Mutations in a minibinder against a DUF4252 domain-containing protein

The target was a DUF4252 domain-containing protein from Flavobacteriaceae.

Target sequence: MKQIMTSIILLLAYTTINAQYNVNSDKYKIAFTSPEALEQYETEAETVLGYENNNFAVDIEIIPIAEQSPAFIKSQKEGAYLTAKFLGLKDIKNGAFLPHIESAFYVIAYDQYEETNTPVYIIAFINKELGLAYEVTVYCYNIDLEAGRKIANSFKWLE

Starting minibinder sequence: DDEDAGLSPDRRNAKKKRKKFSEAMAKIYEEWLDYLEENNIDQKKEPKKAAEVRSKLRKKYLGQ

In silico complex, binder last:
């Protein structure tokens, strides 16, 4: 009886902890995961994919490499910084390289609005084979930086 | 617009800034293409000239 109760508690904890949600775009050959279900929302630009819930917003802007600034193409780290600056984000700081996309680097910045100070992960990368540049923002509205970092680091290519 | 009505003010502001950024990028691209066509600039033959035009447009719409 004691072992059965322990097993049930651990099983329930595992199902809660192990929930992960895959988001795939076959058109743009990009994928990421989230610890929470996100719903795709309709954006006003065809080049922007948006996914959100109450705690996170993930936006991906995709444009041809030829349309992107030379500084972005030379350095994806600089690209992430430029994106954060153009969005009016404050206190931009270096993060780390992504584990699954070559040369991709995330920066951390803050969307300051009235009394709110929302952490944002910003990532820039390119796919030379497809000729596309990607600008990703991960807004962490619940201030869960670890979950936001996991979302940012989960970006990968689909075959 | 109506889909944004249920969002907190900070989230609405964030979406507004993204929309403004995306619209600026689209405008830069359209004006860039128009300029290249009107001035017979071939990006492959004159890549530096084409890039200079794009840099000026980026400054106009983004680099205030």

Every structure and binding outcome described here came from computational prediction, and none was measured.

The first variant changed arginine 11 to tryptophan in helix 1 of the binder. The modelled interaction became much weaker than that of the starting design, which remained the template, the best design so far. Arg11 had formed a salt bridge with target Glu52, hydrogen bonded to the backbone of Asn53 and Asn54, and rested against Tyr141. A rigid, uncharged indole probably could not replace that polar network, although the variant could not be placed reliably on the target.

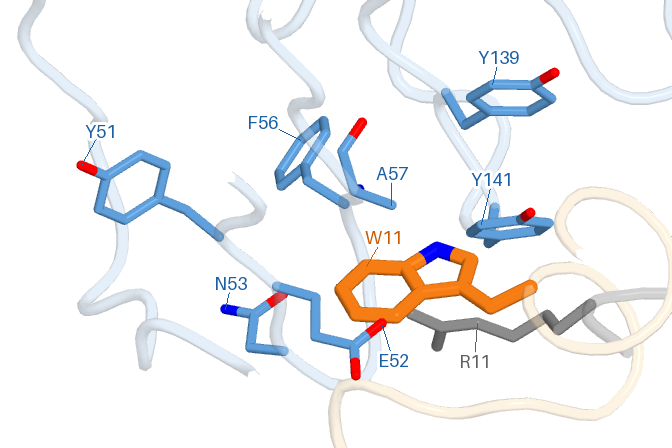
Binder arginine 11 (gray) to tryptophan (orange), overlaid on the template's pose, with target residues including Glu52, Asn53 and Tyr141 in blue. These views use one predicted model apiece and draw its polar contacts as dashes; the text counts only contacts that most of the models share.

Tyrosine 29 to asparagine in helix 1 was combined with leucine 62 to tyrosine in helix 2. This variant was expected to be a far weaker binder and was dropped. In the template, Tyr29 lay against target Glu67 and Leu62 against target Phe86. The new contacts were uncertain, and the loss could not be assigned to either mutation alone.

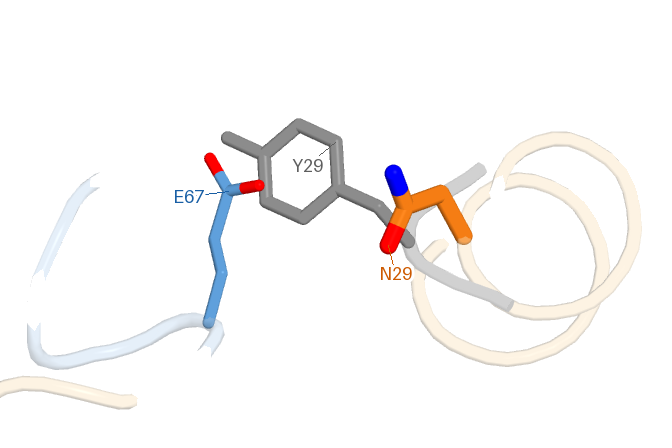
Binder tyrosine 29 to asparagine, overlaid on the template's pose, beside target Glu67.

Arginine 18 to glutamate in helix 1, together with leucine 62 to isoleucine, was expected to reduce affinity, so the template stayed. Arg18 had made a salt bridge with target Asp59 and a hydrogen bond to Thr137. No dependable binding geometry emerged for the variant. Glutamate may have been repelled by the target's Asp59 and Glu61, or isoleucine may have fitted less well against its Phe86.

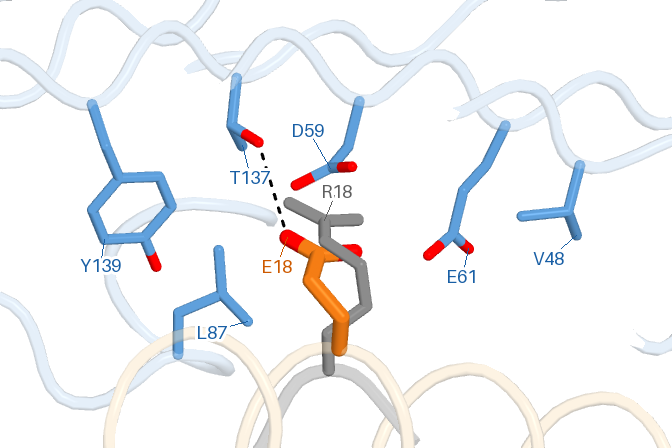
Binder arginine 18 to glutamate, with target Asp59, Glu61, Thr137 and Tyr139.

Changing aspartate 10 to leucine, near the start of helix 1, made the modelled interaction much weaker, and the mutation was discarded. Asp10 had sat against target Tyr113 and Thr116. Both carry hydroxyl groups, so a purely hydrophobic neighbour may have suited them poorly, but the prediction left the variant's position unresolved.

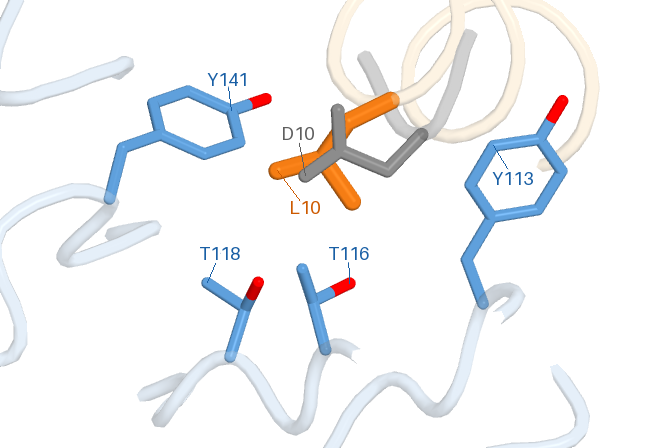
Binder aspartate 10 to leucine, with target Tyr113, Thr116, Thr118 and Tyr141.

Arginine 58 to methionine, in helix 2, was expected to enhance affinity greatly, and this variant became the template. Arg58 had hydrogen bonded to target Gln68 and the backbone of Glu67 while touching Ser69. Met58 instead settled against target Phe86, where a flexible, nonpolar side chain could plausibly shield the aromatic ring from water. Elsewhere, binder Pro9 reached target Tyr113 and binder Tyr29 reached target Ala66, though binder Arg54 stopped packing against Glu67. Binder Glu23 also no longer sat near the like charge of target Glu44, which may have helped.

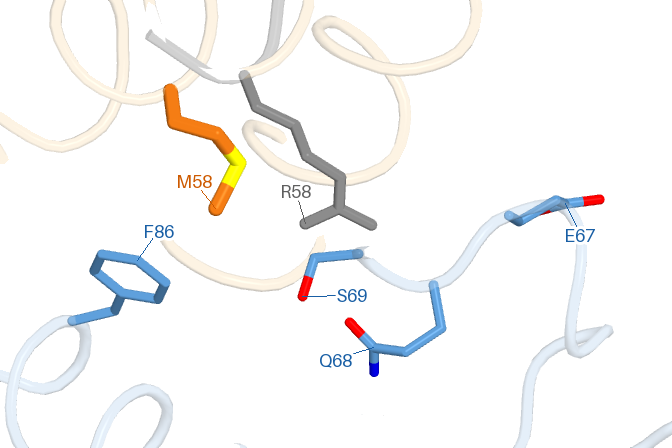
Binder arginine 58 to methionine, with target Glu67, Gln68, Ser69 and Phe86.

On the Met58 template, aspartate 10 to asparagine was expected to give a much weaker binder and was not kept. Asn10 still touched target Thr116 and added a hydrogen bond to Thr118, but both it and binder Pro9 lost target Tyr113. Binder Arg11 and Lys17 each lost a hydrogen bond to the target backbone, while Arg18 gained contacts with target Tyr41 and Asp59. Taken with the leucine result, this suggested that polarity alone was insufficient and that the carboxylate helped seat this end of the helix.

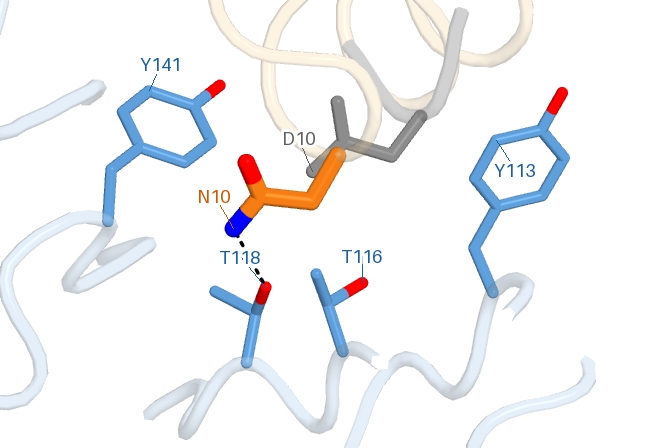
Binder aspartate 10 to asparagine, with target Tyr113, Thr116 and Thr118.

With serine 22 to isoleucine in helix 1 and arginine 54 to tyrosine in helix 2, the modelled interaction got stronger, and both mutations entered the template. Position 22 exchanged a hydrogen bond to target Glu61 for glancing contact with Val48 and Glu61. Tyr54 preserved the arginine's contacts with target Pro70 and the Glu67 backbone, added a hydrogen bond to the Ser69 backbone, and lay along Gln68 and Ser69. Binder Arg18 switched its salt bridge from target Glu61 to Asp59, and binder Tyr29 left target Ala66. The broad fit of the tyrosine was a plausible source of the gain, but neither mutation was tested alone.

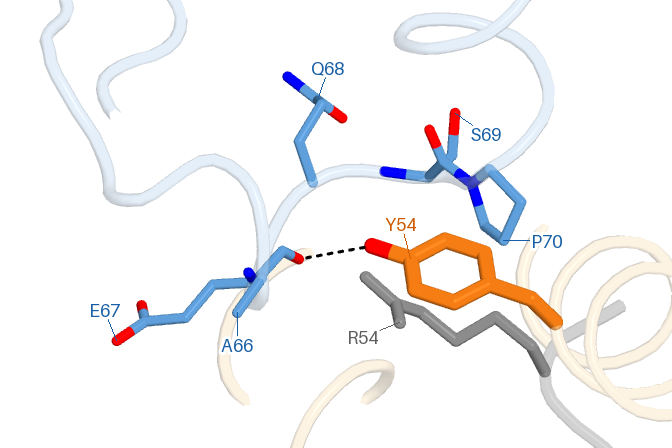
Binder arginine 54 to tyrosine, with the target stretch from Ala66 to Pro70.

Mutating tyrosine 29 to histidine was expected to reduce affinity, and the template kept its tyrosine. His29 still leaned on target Glu67, but binder Tyr54 lost its hydrogen bond to that residue's backbone, while binder Ile22 picked up target Glu44. The smaller, more polar ring may have supported the packing around Glu67 less well.

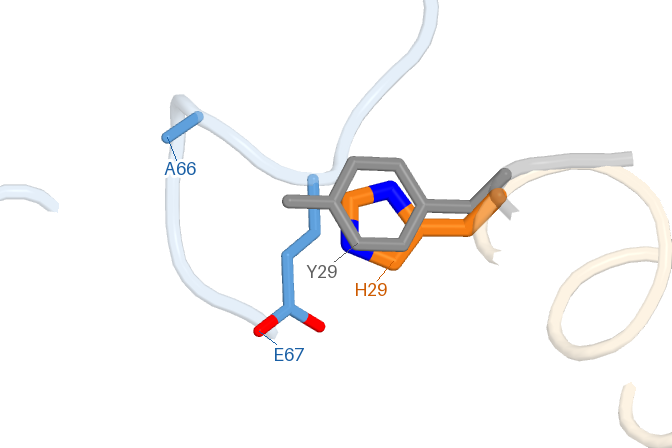
Binder tyrosine 29 to histidine, with target Ala66 and Glu67.

A variant with alanine 51 to isoleucine in helix 2 was expected to be a weaker binder and was set aside. Both side chains touched target Pro70. With isoleucine, however, nearby binder Tyr54 lost contact with target Gln68, suggesting that the added bulk disturbed a close fit. A new salt bridge between binder Arg18 and target Glu44 apparently did not compensate.

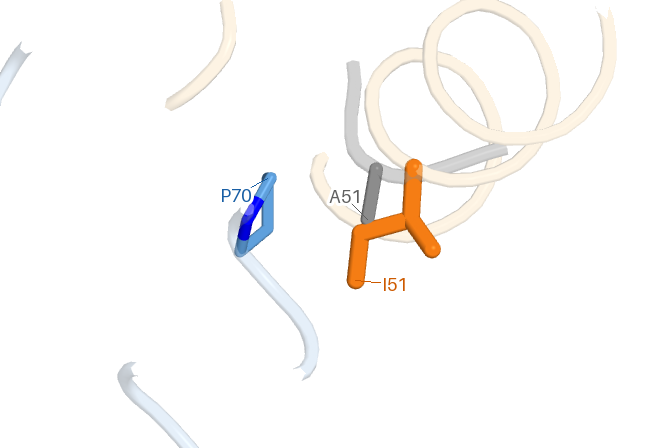
Binder alanine 51 to isoleucine, beside target Pro70.

Methionine 25 to isoleucine, in helix 1, strengthened the modelled interaction and was carried into the template. Met25 had only grazed target Gln68, and Ile25 made similarly light contact with target Ile63. Binder Arg18 also gained packing against target Tyr139. A compact hydrophobic side chain may have seated the helix better, though such light contacts did not fully explain the gain.

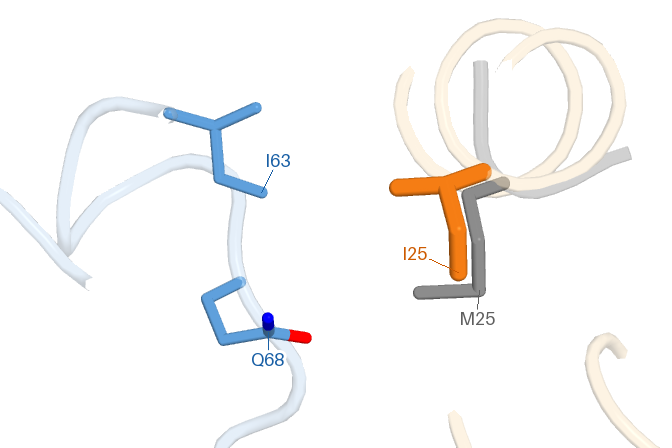
Binder methionine 25 to isoleucine, with target Ile63 and Gln68.

In the binder's N-terminal loop, glutamate 3 to alanine left predicted affinity essentially unchanged and was not adopted. Glu3 had merely brushed target Glu42, and Ala3 had no consistent partner. This peripheral position seemed to contribute little.

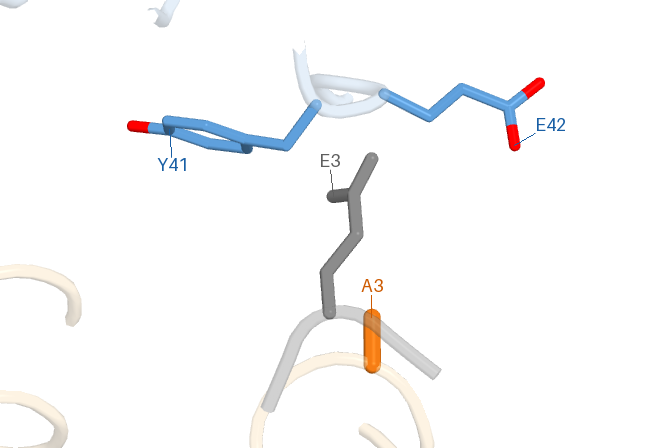
Binder glutamate 3 to alanine, with target Tyr41 and Glu42.

Arginine 11 to tryptophan was then tried on the current template, where it was expected to reduce affinity sharply and was rejected. Arg11 had still linked target Glu52, Asn53, Asn54 and Tyr141, and without it the binder again had no trustworthy placement. The gains elsewhere had apparently not made this network dispensable.

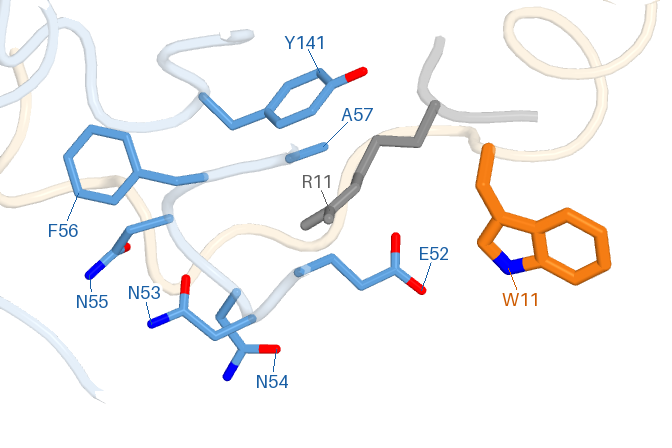
Binder arginine 11 to tryptophan, overlaid on the template's pose, with target Glu52, Asn53, Asn54 and Tyr141.

After a change of asparagine 13 to glutamate in helix 1, the modelled interaction was far weaker, so the template stood. Asn13 had rested on target Tyr113. A longer, negatively charged side chain may have been hard to accommodate against that ring, but the variant's arrangement was too uncertain to show the cause.

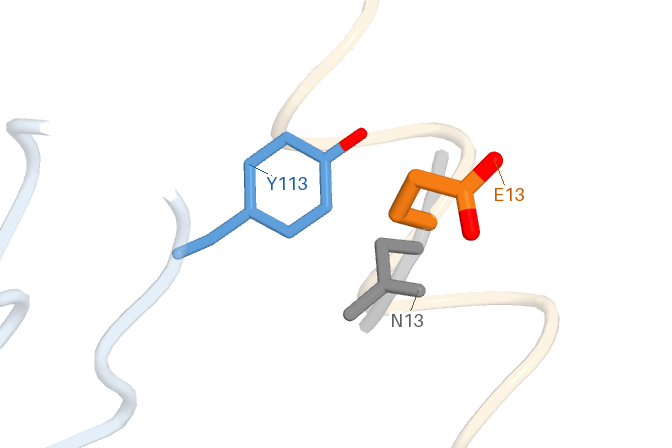
Binder asparagine 13 to glutamate, overlaid on the template's pose, beside target Tyr113.

Tyrosine 29 to glutamine was expected to produce a much weaker binder and was not retained. Gln29 touched target Ile63 and Glu67 and hydrogen bonded to the Glu67 backbone, and binder Lys17, Trp32 and Leu33 also gained contacts. However, binder Phe21 lost target Glu135, binder Ile22 lost target Glu61, and binder Tyr54 lost its hydrogen bond to Glu67. The new contacts seemed to be worth less than those they displaced.

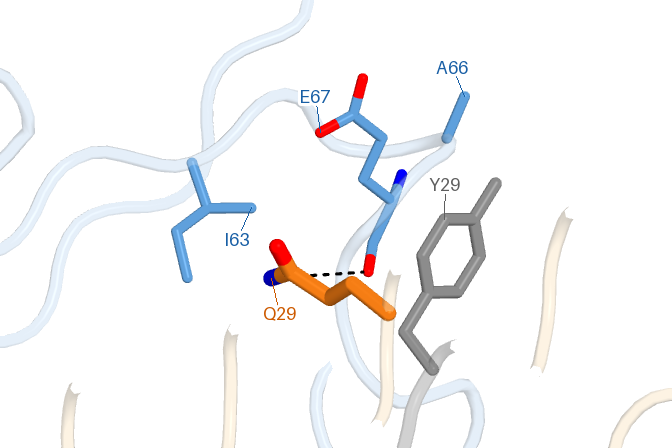
Binder tyrosine 29 to glutamine, with target Ile63, Ala66 and Glu67.

Changing tyrosine 29 to isoleucine weakened the modelled interaction, leaving the template as it was. Ile29 met target Ile63 as well as Glu67, and binder Lys17 and Trp32 gained contacts. Against that, binder Lys19 lost its salt bridge to target Glu44, and binder Arg18 and Ile22 lost packing with target Tyr139 and Glu61, respectively. Since polar and hydrophobic replacements both fell short, tyrosine's large ring probably helped set the binder's position.

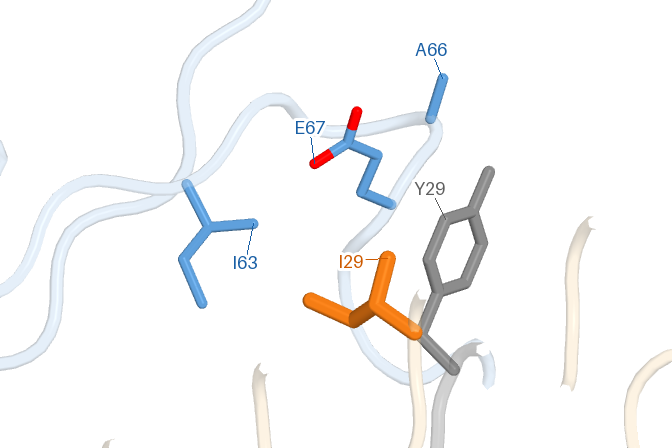
Binder tyrosine 29 to isoleucine, with target Ile63, Ala66 and Glu67.

A variant with arginine 18 to asparagine was expected to bind about as well as the template, which was retained. Asn18 gave up the salt bridge with target Asp59 but hydrogen bonded to both Asp59 and Tyr139. Binder Lys15 gained a hydrogen bond to target Tyr41, and binder Lys59 reached target Phe86. A positive charge therefore appeared optional at position 18 when hydrogen bonding was preserved.

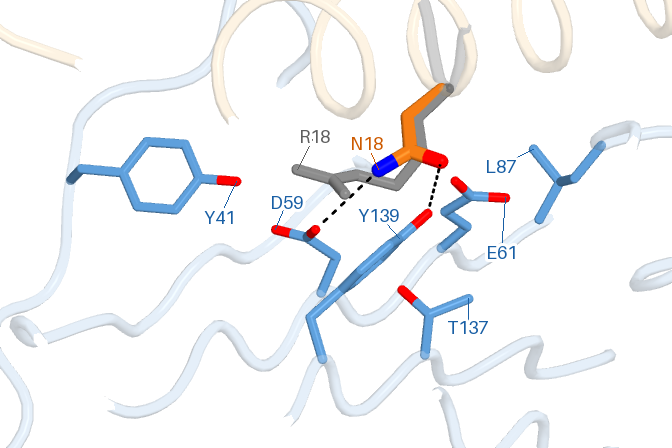
Binder arginine 18 to asparagine, with target Tyr41, Asp59, Glu61 and Tyr139.

The best design overall carried serine 22 to isoleucine, methionine 25 to isoleucine, arginine 54 to tyrosine and arginine 58 to methionine. It was expected to be a much stronger binder than the starting design, and its interface was predicted with confidence.

Final minibinder sequence: DDEDAGLSPDRRNAKKKRKKFIEAIAKIYEEWLDYLEENNIDQKKEPKKAAEVYSKLMKKYLGQ

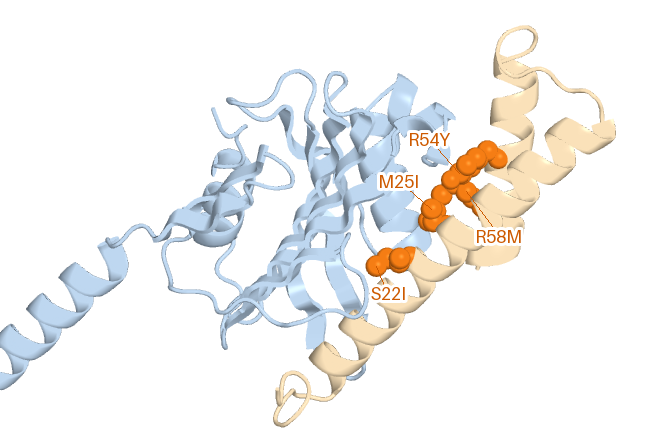
The final complex, with the target pale blue, the binder pale orange and the side chains that differ from the start as orange spheres.

Overall, the predictions favored a largely polar, charged face on the first part of binder helix 1. Arg11 and Lys15 paired with target Glu52, Lys17 with target Asp111, and Lys19 with target Glu44, although the lysines were never varied. Binder Asp10 and Asn13, both against target Tyr113, were preferred over each replacement tried. Binder position 18 accepted either arginine or asparagine as a hydrogen bond donor facing target Asp59 and Tyr139.

Farther along, the predictions favored hydrophobic and aromatic side chains. Binder Phe21, Met58 and Leu62 gathered around target Phe86, with methionine 58 giving the largest predicted gain. Binder Tyr29 and Tyr54 covered the target stretch from Glu67 to Pro70, with a small alanine preferred at 51 and isoleucine at 25. Binder Ile22 and Tyr54 were supported only as a pair.

The changes to the binder that the predictions disfavored were tryptophan at 11, loss of the carboxylate at 10, glutamate at 13 and possibly at 18, a bulky branched side chain at 51, and smaller replacements for Tyr29, even those that added contacts.